Reading a nanobody interface with ATP23

The starting design is a nanobody of 122 residues, set against a largely helical surface of the mitochondrial inner membrane protease ATP23 from Neoptera.

Target sequence: MEFLFEDKPIKNEEKKTEENIKSPSKNDSGREWGYDLYPERRGKVSHSLMEIIFQGKGTEDVDKIKCERNVYKCIKQSPLVKLMLAALKSSGCTVDIRRHIACEECDIKVSGGYDPVLNQVIVCQNVAKKESIVQGVLTHEFIHMFDYCQNKLDFKNLDHLACTEIRAANLAHCSFVSAFLQGDASLFNIKEAHQNCVKTKALESVLAVRNVSKNDAIDAIERVFSKCYNDLEPIGRRIRRNSEDIFKAFKEAPYYGYDTDL

Starting design: QVQLVESGGGLVQAGGSLRLSCAASGRTDSITMVGWFRQAPGKERDIVAAINVYFGTTYYADSVKGRFTISRDNAKNTVYLQMNSLKPEDTAVYYCNALISLGPNGEYPSSWGQGTQVTVSS

Backbone model:
């Protein structure tokens, strides 16, 4: 039963050290792992944390202003984002919006990211231009933050990474049947199509942040899929398109001990 | 850009077999799924079979289960449809479709081949 997400001690605030840093990215043939997608982070310094925390500083770009507005709208109005914030707070990892969420320019291939060294959710201002997309990004990246908060998550461990990416894809993205299976409501086809979406999204996310072979990433996903796919914490349910499931998850949060009155 | 070329269609007697090929070129590492569709005259295009190119999971329409097999050859960037026990109602233009990944958070646009005719005579 030693699986990726053990029961965990309560974490207090933010990360205190550089533990769980992306050691493979520092060791991978001189490449910064994952930072090719995030050009503003290429000159990493331990002291840049303060500048990143004050995300309104030094930008006059319309995209950044719009991104920050959409982030604040999601925090104020999105039941799913509010649920994630409540879960993080109840787990001892209270999010400081100014410190832990950053709008920045990214490679066109990604809409967001999570930097575990700085404990910071990245919203890609040049890609995530709609509130609905920003909500999806925040939810996805908050799942990584929650997994890191609740567990001894080691981003160097491929199984740990695969699990948090499966959970993020399952809870934040895969709410619909793939294009090949659209319109067929067969129960057995819907379940397998959903699992296929989660596996594919998780694979793409793993390959974006780790320099591993495609076969190694596939094998890791297959090893952990059943357990991580069925772990619905903290949201508690899979969200169907155009349904009340988001509001139901929010209303159910107090039963799990999450204080949604942030 | 991904380009798809179908081949292997033709005229065959009922009960016979054909093997269709879908050869992919261009940015083939972006392909996540490949499917075969068919369109009979005057009808809508229907899914026949599909395969996830990463995980090997396959899907079949009920009308072809047990008779058709989809497979892949990653070295050749080619997906095959083995069609056995063919019936006249299998007569259609068969199209290959690939779902293309634009990145971890992107949509999955598709690319279509030009189609190959399969005719099954009584």
């Amino acid at each position: 039963m030693e699986f990726l997400f053990e029961d965990k001690p309560i974490k207090n605030e933010e990360k205190k050290t550089e533990e769980n840093i992306k050691s493979p990215s520092k060791n991978d043939s001189g490449r910064e792992w994952g930072y090719d997608l995030y050009p503003e982070r290429r000159g990493k310094v331990s002291h840049s944390l303060m500048e990143i925390i004050f995300q309104g500083k030094g930008t006059e770009d319309v995209d950044k202003i719009k991104c920050e507005r959409n982030v604040y709208k999601c925090i104020k109005q999105s039941p799913l984002v509010k649920l994630m914030l409540a879960a993080l707070k109840s787990s001892g990892c209270t999010v400081d919006i100014r410190r832990h969420i950053a709008c920045e320019e990214c490679d066109i291939k990604v809409s967001g990211g999570y930097d575990p060294v700085l404990n910071q959710v990245i919203v890609c201002q040049n890609v995530a231009k709609k509130e609905s997309i920003v909500q999806g990004v925040l939810t996805h990246e908050f799942i990584h933050m929650f997994d890191y908060c609740q567990n001894k998550l080691d981003f160097k461990n491929l199984d740990h990474l695969a699990c948090t990416e499966i959970r993020a894809a399952n809870l934040a993205h895969c709410s619909f049947v793939s294009a090949f299976l659209q319109g067929d409501a067969s129960l057995f086809n819907i379940k397998e199509a959903h699992q296929n979406c989660v596996k594919t999204k998780a694979l793409e996310s793993v390959l974006a942040v780790r320099n591993v072979s495609k076969n190694d990433a596939i094998d890791a996903i297959e090893r952990v899929f059943s357990k991580c796919y069925n772990d619905l914490e903290p949201i508690g349910r899979r969200i169907r398109r155009n349904s009340e499931d988001i509001f139901k998850a929010f209303k159910e949060a107090p039963y799990y001990g999450y204080d949604t009155d942030l | 850009q991904v380009q798809l070329v179908e081949s292997g269609g033709g005229l065959v007697q009922a009960g016979g077999s054909l093997r269709l090929s879908c050869a992919a070129s261009g940015r083939t590492d972006s392909i996540t799924m490949v499917g075969w569709f068919r369109q009979a005259p005057g009808k809508e295009r229907d899914i026949v079979a599909a395969i996830n190119v990463y995980f090997g999971t396959t899907y079949y329409a009920d009308s072809v289960k047990g008779r058709f097999t989809i497979s892949r050859d990653n070295a050749k960037n080619t997906v095959y449809l083995q069609m056995n026990s063919l019936k006249p109602e299998d007569t259609a233009v068969y199209y290959c479709n690939a779902l293309i990944s634009l990145g971890p958070n992107g949509e999955y646009p598709s690319s279509w081949g030009q189609g190959t005719q399969v005719t099954v005579s009584s």

Residues are numbered sequentially along each chain, without an antibody numbering scheme. All structures are computed, and every effect comes from comparing predicted interfaces, with nothing measured.

The binder's Met33, Phe37, Ile47, Asn97 and Leu99 gather around the target's Phe180. Its CDR2 loop rests Tyr54 and Phe55 on a patch around the target's Leu203. From CDR3, Ser101 and Tyr108 hydrogen-bond to the target's Glu204, while Asn105 reaches the target's Ser111 and His173. Each step makes substitutions in the best design so far and is compared with it.

After F55H in CDR2, how well does this binder bind?

Result: Probably far less well, and no reliable pose emerges. The binder's Phe55 lies against the target's Lys199, Leu203, Ile218, Ile221 and Glu222. Histidine is smaller and more polar, so it plausibly makes a poor partner for the hydrophobic core of this patch. Phe55 stays.

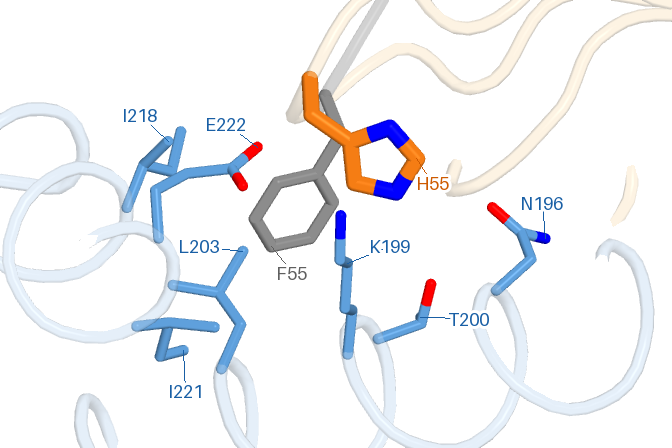
F55H laid onto the earlier pose, with the old side chain gray, the new one orange, and target residues including Leu203, Ile218 and Ile221 blue. Each close-up shows one of several predicted models, with close polar atoms joined by dashes; the text goes by what most predictions agree on, which may be fewer bonds.

Does binding rise after L99I and N105F, both in CDR3?

Result: No, predicted binding stays about flat. Ile99 touches the target's Phe180 as leucine does. Phe105 gives up asparagine's hydrogen bonds to the target's Ser111 and His173 and instead leans on them and on Val137 and His140, possibly an even trade. Neither substitution is kept.

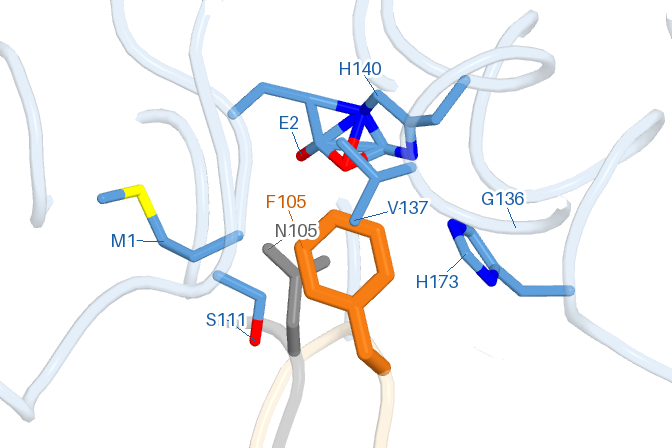
N105F with the target's Ser111, Val137, His140 and His173.

Do G35F in CDR1 and Y59W in CDR2 confer improved recognition of the target?

Result: Yes, predicted recognition improves. The binder's Gly35 only grazes the target's Phe180, and Tyr59 hardly reaches the target's Glu192 and Asn196. Now Phe35 and Trp59 both meet the target's Phe188, and Trp59 also rests on Asn196 and hydrogen-bonds to Glu192.

Covering an aromatic side chain with larger rings may outweigh the contacts that the binder's Phe37 and Ile47 lose with Phe180. The credit belongs to the pair, and both carry forward.

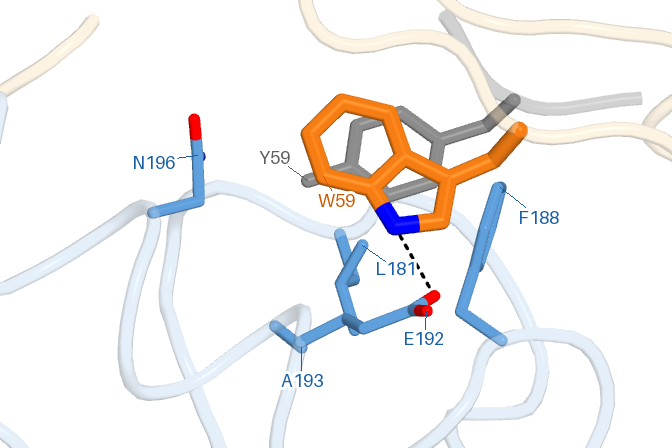
Y59W with the target's Phe188, Glu192 and Asn196.

How would binding shift if the binder took on Y108F in CDR3?

Result: It would likely weaken. Tyr108 lies against the target's Phe180, Thr200, Lys201 and Glu204, hydrogen-bonding to the last. Phe108 holds no lasting contact, and the binder's Pro104 and Asn105 lose contacts too. Only a hydroxyl has gone, which suggests that it anchors the ring and steadies the loop. Tyr108 stays.

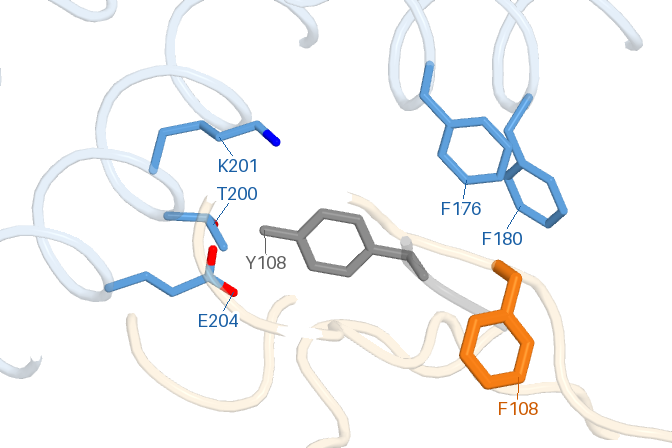
Y108F with the target's Phe180, Thr200, Lys201 and Glu204.

How would you rate Y54N in CDR2: helps, hurts, or neutral?

Result: It helps predicted binding. Tyr54 touches the target's Thr200, Leu203 and Lys214, whereas Asn54 touches Leu203 and Ile218. A smaller side chain may settle more easily beside the binder's Phe55, though the contacts alone do not explain the gain. Asn54 joins the best design so far.

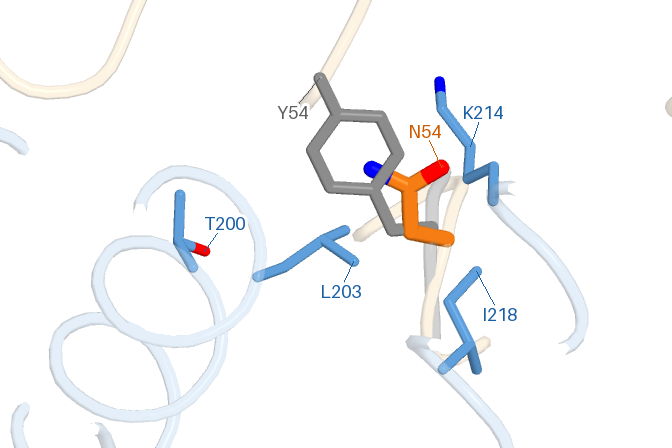
Y54N with the target's Thr200, Leu203, Lys214 and Ile218.

Would W59F in CDR2 with S101Y in CDR3 be a gain or a loss for binding?

Result: A large predicted loss. Phe59 remains against the target's Phe188 and Asn196 but cannot make tryptophan's hydrogen bond to Glu192. Tyr101 presses on the target's Glu204 where serine makes a hydrogen bond.

The binder's Pro104 also leaves the target's Glu204 and Ala208, and the binder's Glu107 comes close to Glu204, a negative charge like its own. Either substitution could be responsible, and both are dropped.

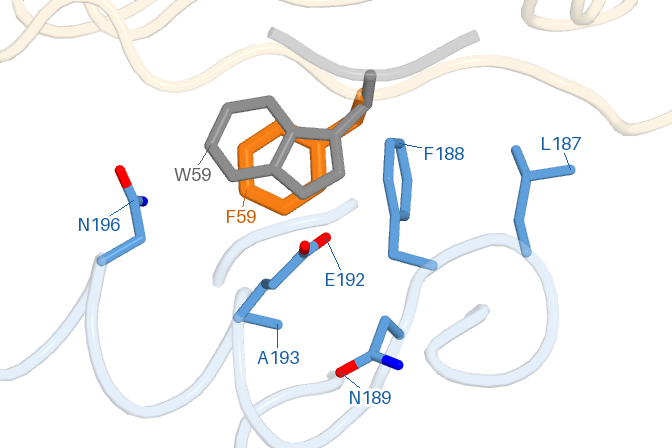
W59F with the target's Leu187, Phe188, Glu192 and Asn196.

After L99D and S101D in CDR3, how well does this binder bind?

Result: Probably far less well. Leu99 by now only brushes the target's Phe180, while Ser101 bonds to the target's Glu204. Neither aspartate keeps a stable contact, and the pose moves. Negative charge seems ill suited to an aromatic face or a neighbouring glutamate, although this step cannot divide the blame. Both are discarded.

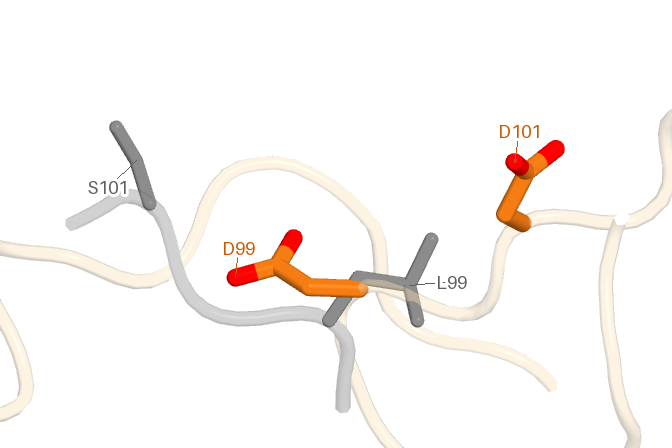
L99D and S101D, with the old binder laid onto the new pose and no target residue near enough to draw.

Does binding rise after G103P in CDR3?

Result: No, predicted binding falls sharply. Gly103 scarcely meets the target's Glu204, and Pro103 does rest on it. Yet the pose changes: the binder's Pro104 leaves Glu204 and Ala208, and Asn105 loses the hydrogen bond it now makes to the backbone of the target's Ile108. The loop may need a turn that glycine allows, so Gly103 stays.

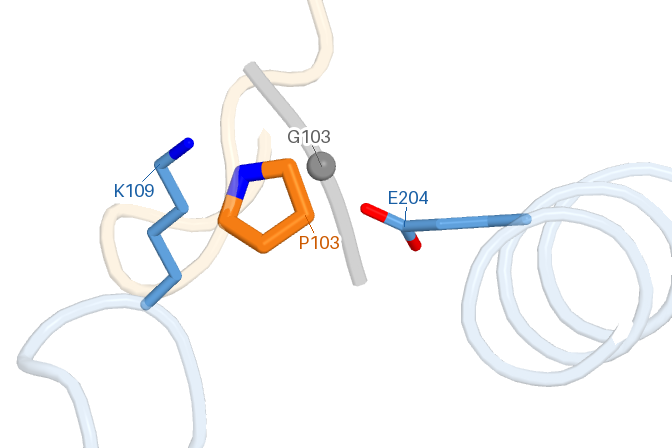
G103P with the target's Lys109 and Glu204.

Does S101I in CDR3 confer improved recognition of the target?

Result: No, predicted recognition becomes much worse. Isoleucine touches the target's Glu204 but cannot replace serine's hydrogen bond. The binder repositions, with its Pro104 and Asn105 losing the same contacts as in the previous step. Since tyrosine and aspartate here also lose that bond, the position appears to need a small, neutral donor. Ser101 stays.

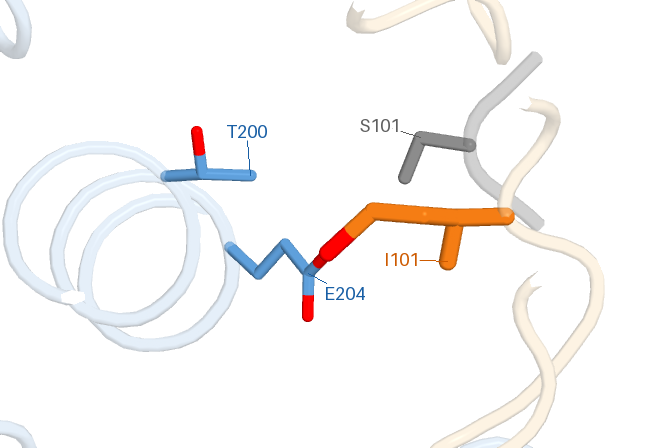
S101I with the target's Thr200 and Glu204.

How would binding shift if the binder took on F55W in CDR2?

Result: It would likely weaken a great deal. Trp55 keeps all of phenylalanine's partners and even adds a hydrogen bond to the target's Glu222. Elsewhere, however, the binder's Asp29, Asn54 and Asn105 lose their holds on the target's Lys214, Ile218 and Ile108, respectively. The larger ring may fit only by displacing other parts of the binder. Phe55 stays.

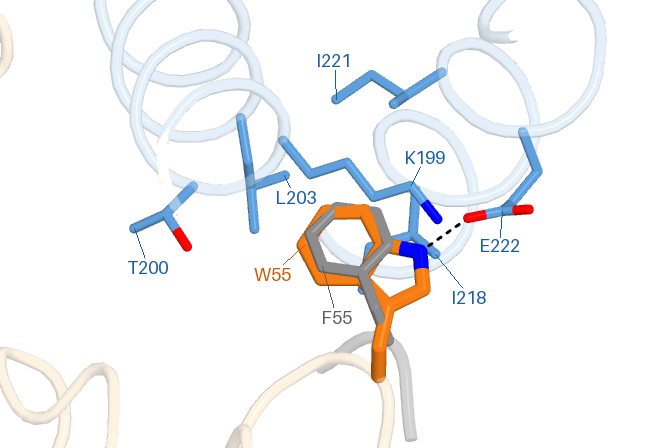
F55W with the target's Leu203, Ile218, Ile221 and Glu222.

How would you rate M33L in CDR1 with N105F in CDR3: helps, hurts, or neutral?

Result: The pair hurts predicted binding. Leu33 sits against the target's Phe180, which Met33 merely skims. Phe105 meets the target's Val110, Ser111, His140 and His173 but gives up Asn105's hydrogen bonds to the backbone of the target's Ile108 and Lys109. This step alone cannot show which change is costly, and neither is kept.

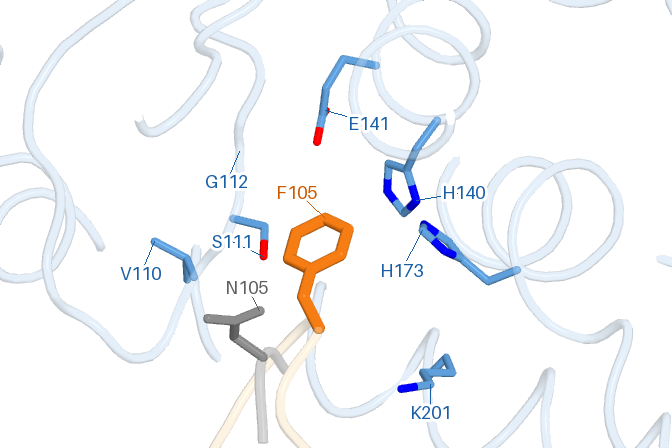
N105F with the target's Val110, Ser111, His140 and His173.

Would F55I in CDR2 be a gain or a loss for binding?

Result: A large predicted loss, with no dependable pose. Isoleucine is hydrophobic, but its branched shape may not cover the target's Leu203, Ile218 and Ile221 as a flat ring does. Taken with histidine and tryptophan, this suggests that size, shape and polarity all matter here. Phe55 stays.

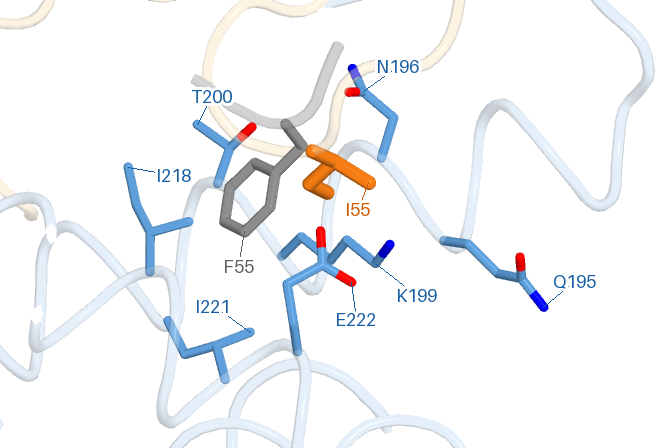
F55I laid onto the earlier pose, with the target's Lys199, Ile218, Ile221 and Glu222.

After Y108P in CDR3, how well does this binder bind?

Result: Probably far less well. Tyr108 at this stage hydrogen-bonds to the target's Lys201 and Glu204 while touching Phe180 and Thr200. Proline retains none of this, and the binder's Pro104 loses contacts as well. Lacking both ring and hydroxyl, and stiffening the backbone, it plausibly costs more than phenylalanine does. Tyr108 stays.

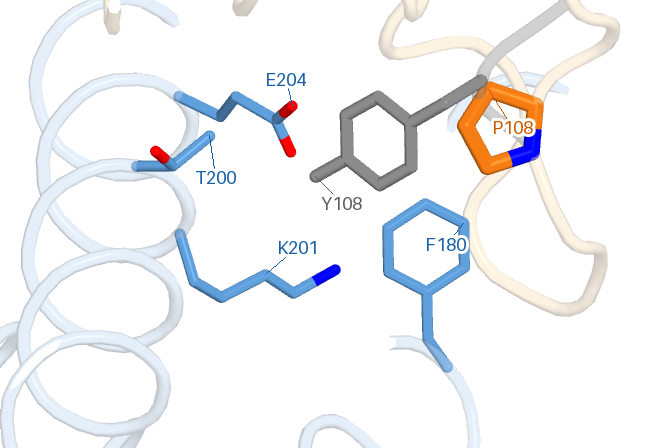
Y108P with the target's Phe180, Thr200, Lys201 and Glu204.

Does binding rise after N105F alone in CDR3?

Result: No, predicted binding stays roughly level. Phe105 trades the hydrogen bonds to the target's backbone at Ile108 and Lys109 for packing against Val110 and Ser111, apparently of similar worth. That points to M33L, alone or in combination, as the cost in the earlier pair. Asn105 is retained.

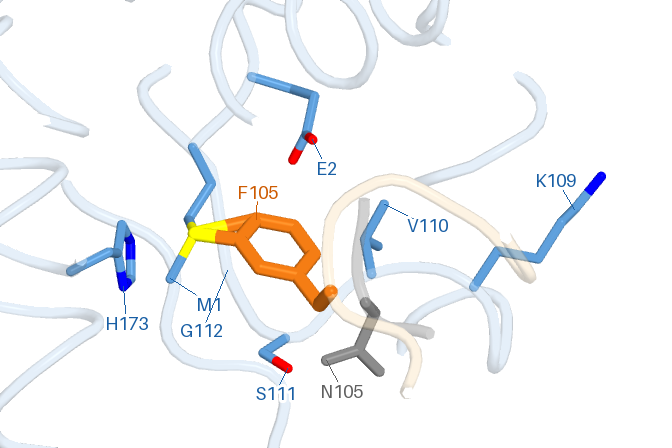
N105F with the target's Lys109, Val110, Ser111 and His173.

Does G103N in CDR3 confer improved recognition of the target?

Result: No, predicted recognition worsens greatly. Asn103 finds no lasting partner where glycine grazes the target's Glu204. The pose moves, and the binder's Pro104 and Asn105 lose the same contacts as with proline. Such different replacements having the same effect suggests that the loop needs glycine's flexibility or lack of bulk. Gly103 stays.

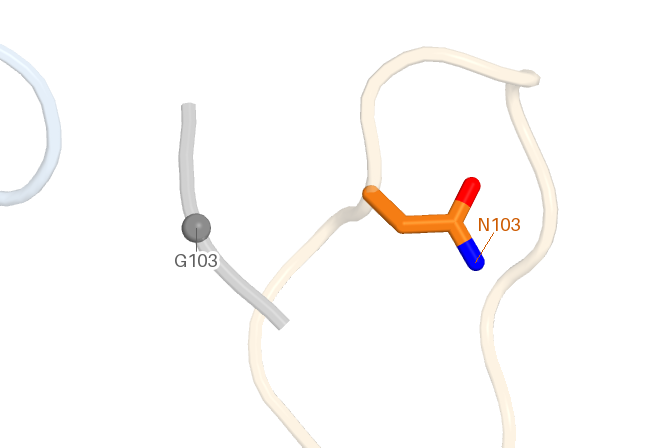
G103N, with the old binder laid onto the new pose and no target residue within drawing range.

How would binding shift if the binder took on N105V in CDR3?

Result: It would likely weaken. Val105 makes no persistent contact, and the binder's Pro104 moves from the target's Glu204 and Ala208 to Lys109 and Val127. Valine seems to offer neither asparagine's hydrogen bonding nor phenylalanine's compensating reach. Asn105 stays.

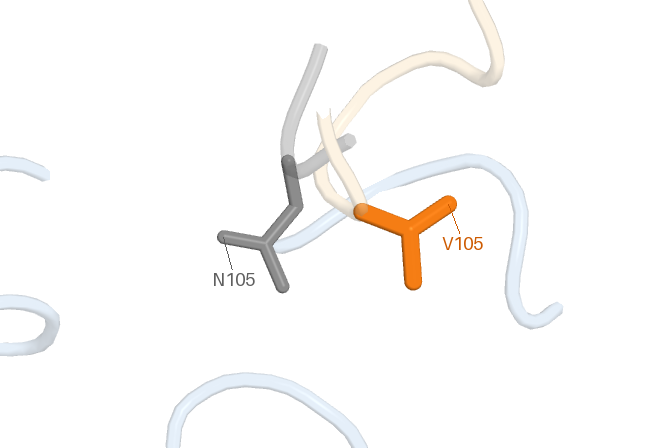
N105V, with the old binder laid onto the new pose and no target residue close enough to show.

How would you rate S110R in CDR3: helps, hurts, or neutral?

Result: It helps predicted binding. The binder's Ser110 has no regular partner, but Arg110 forms a salt bridge with the target's Asp184 and a hydrogen bond to the backbone of Leu181. Its length and positive charge probably let it use a site beyond serine's reach. The binder's Ile47 and Trp59 also gain packing, on the target's Asp184 and Glu192, while Tyr108 leaves the target's Thr200. Arg110 is kept.

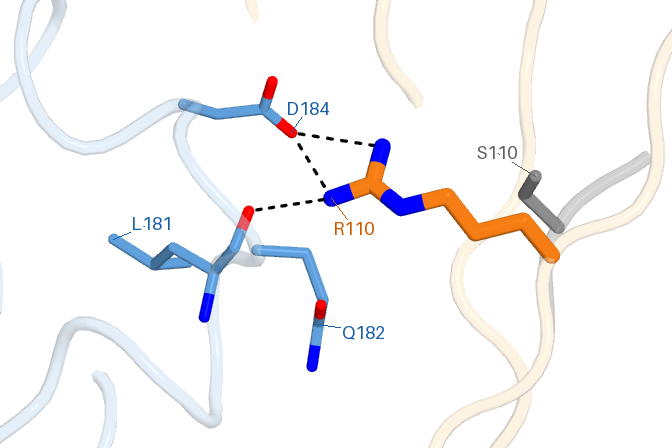
S110R with the target's Leu181, Gln182 and Asp184.

The best design overall combines G35F, Y54N, Y59W and S110R. It is predicted to bind far better than the starting design, with a confidently modelled interface.

Final design: QVQLVESGGGLVQAGGSLRLSCAASGRTDSITMVFWFRQAPGKERDIVAAINVNFGTTWYADSVKGRFTISRDNAKNTVYLQMNSLKPEDTAVYYCNALISLGPNGEYPRSWGQGTQVTVSS

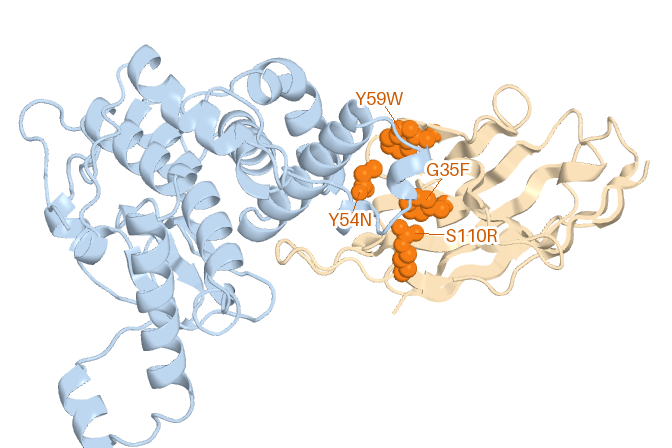
The whole final complex, with the target pale blue, the binder pale orange, and side chains that differ from the start as orange spheres.

What does this target want from a binder? The predictions favor phenylalanine at binder position 55, against the target's Leu203, Ile218 and Ile221, with a compact asparagine beside it at 54. They favor Phe35 and Trp59 as a pair around the target's Phe188, and Arg110 reaching the target's Asp184. In CDR3, they favor Ser101 and Tyr108 as hydrogen-bond partners for the target's Glu204, glycine at 103, and either asparagine or phenylalanine at 105.

They weigh against histidine, isoleucine or tryptophan at 55, bulk or probably negative charge at 101, proline or asparagine at 103, valine at 105, and removing the hydroxyl at 108. Above all, they disfavor buying a local contact at the cost of the loop placement that supports the rest of the interface.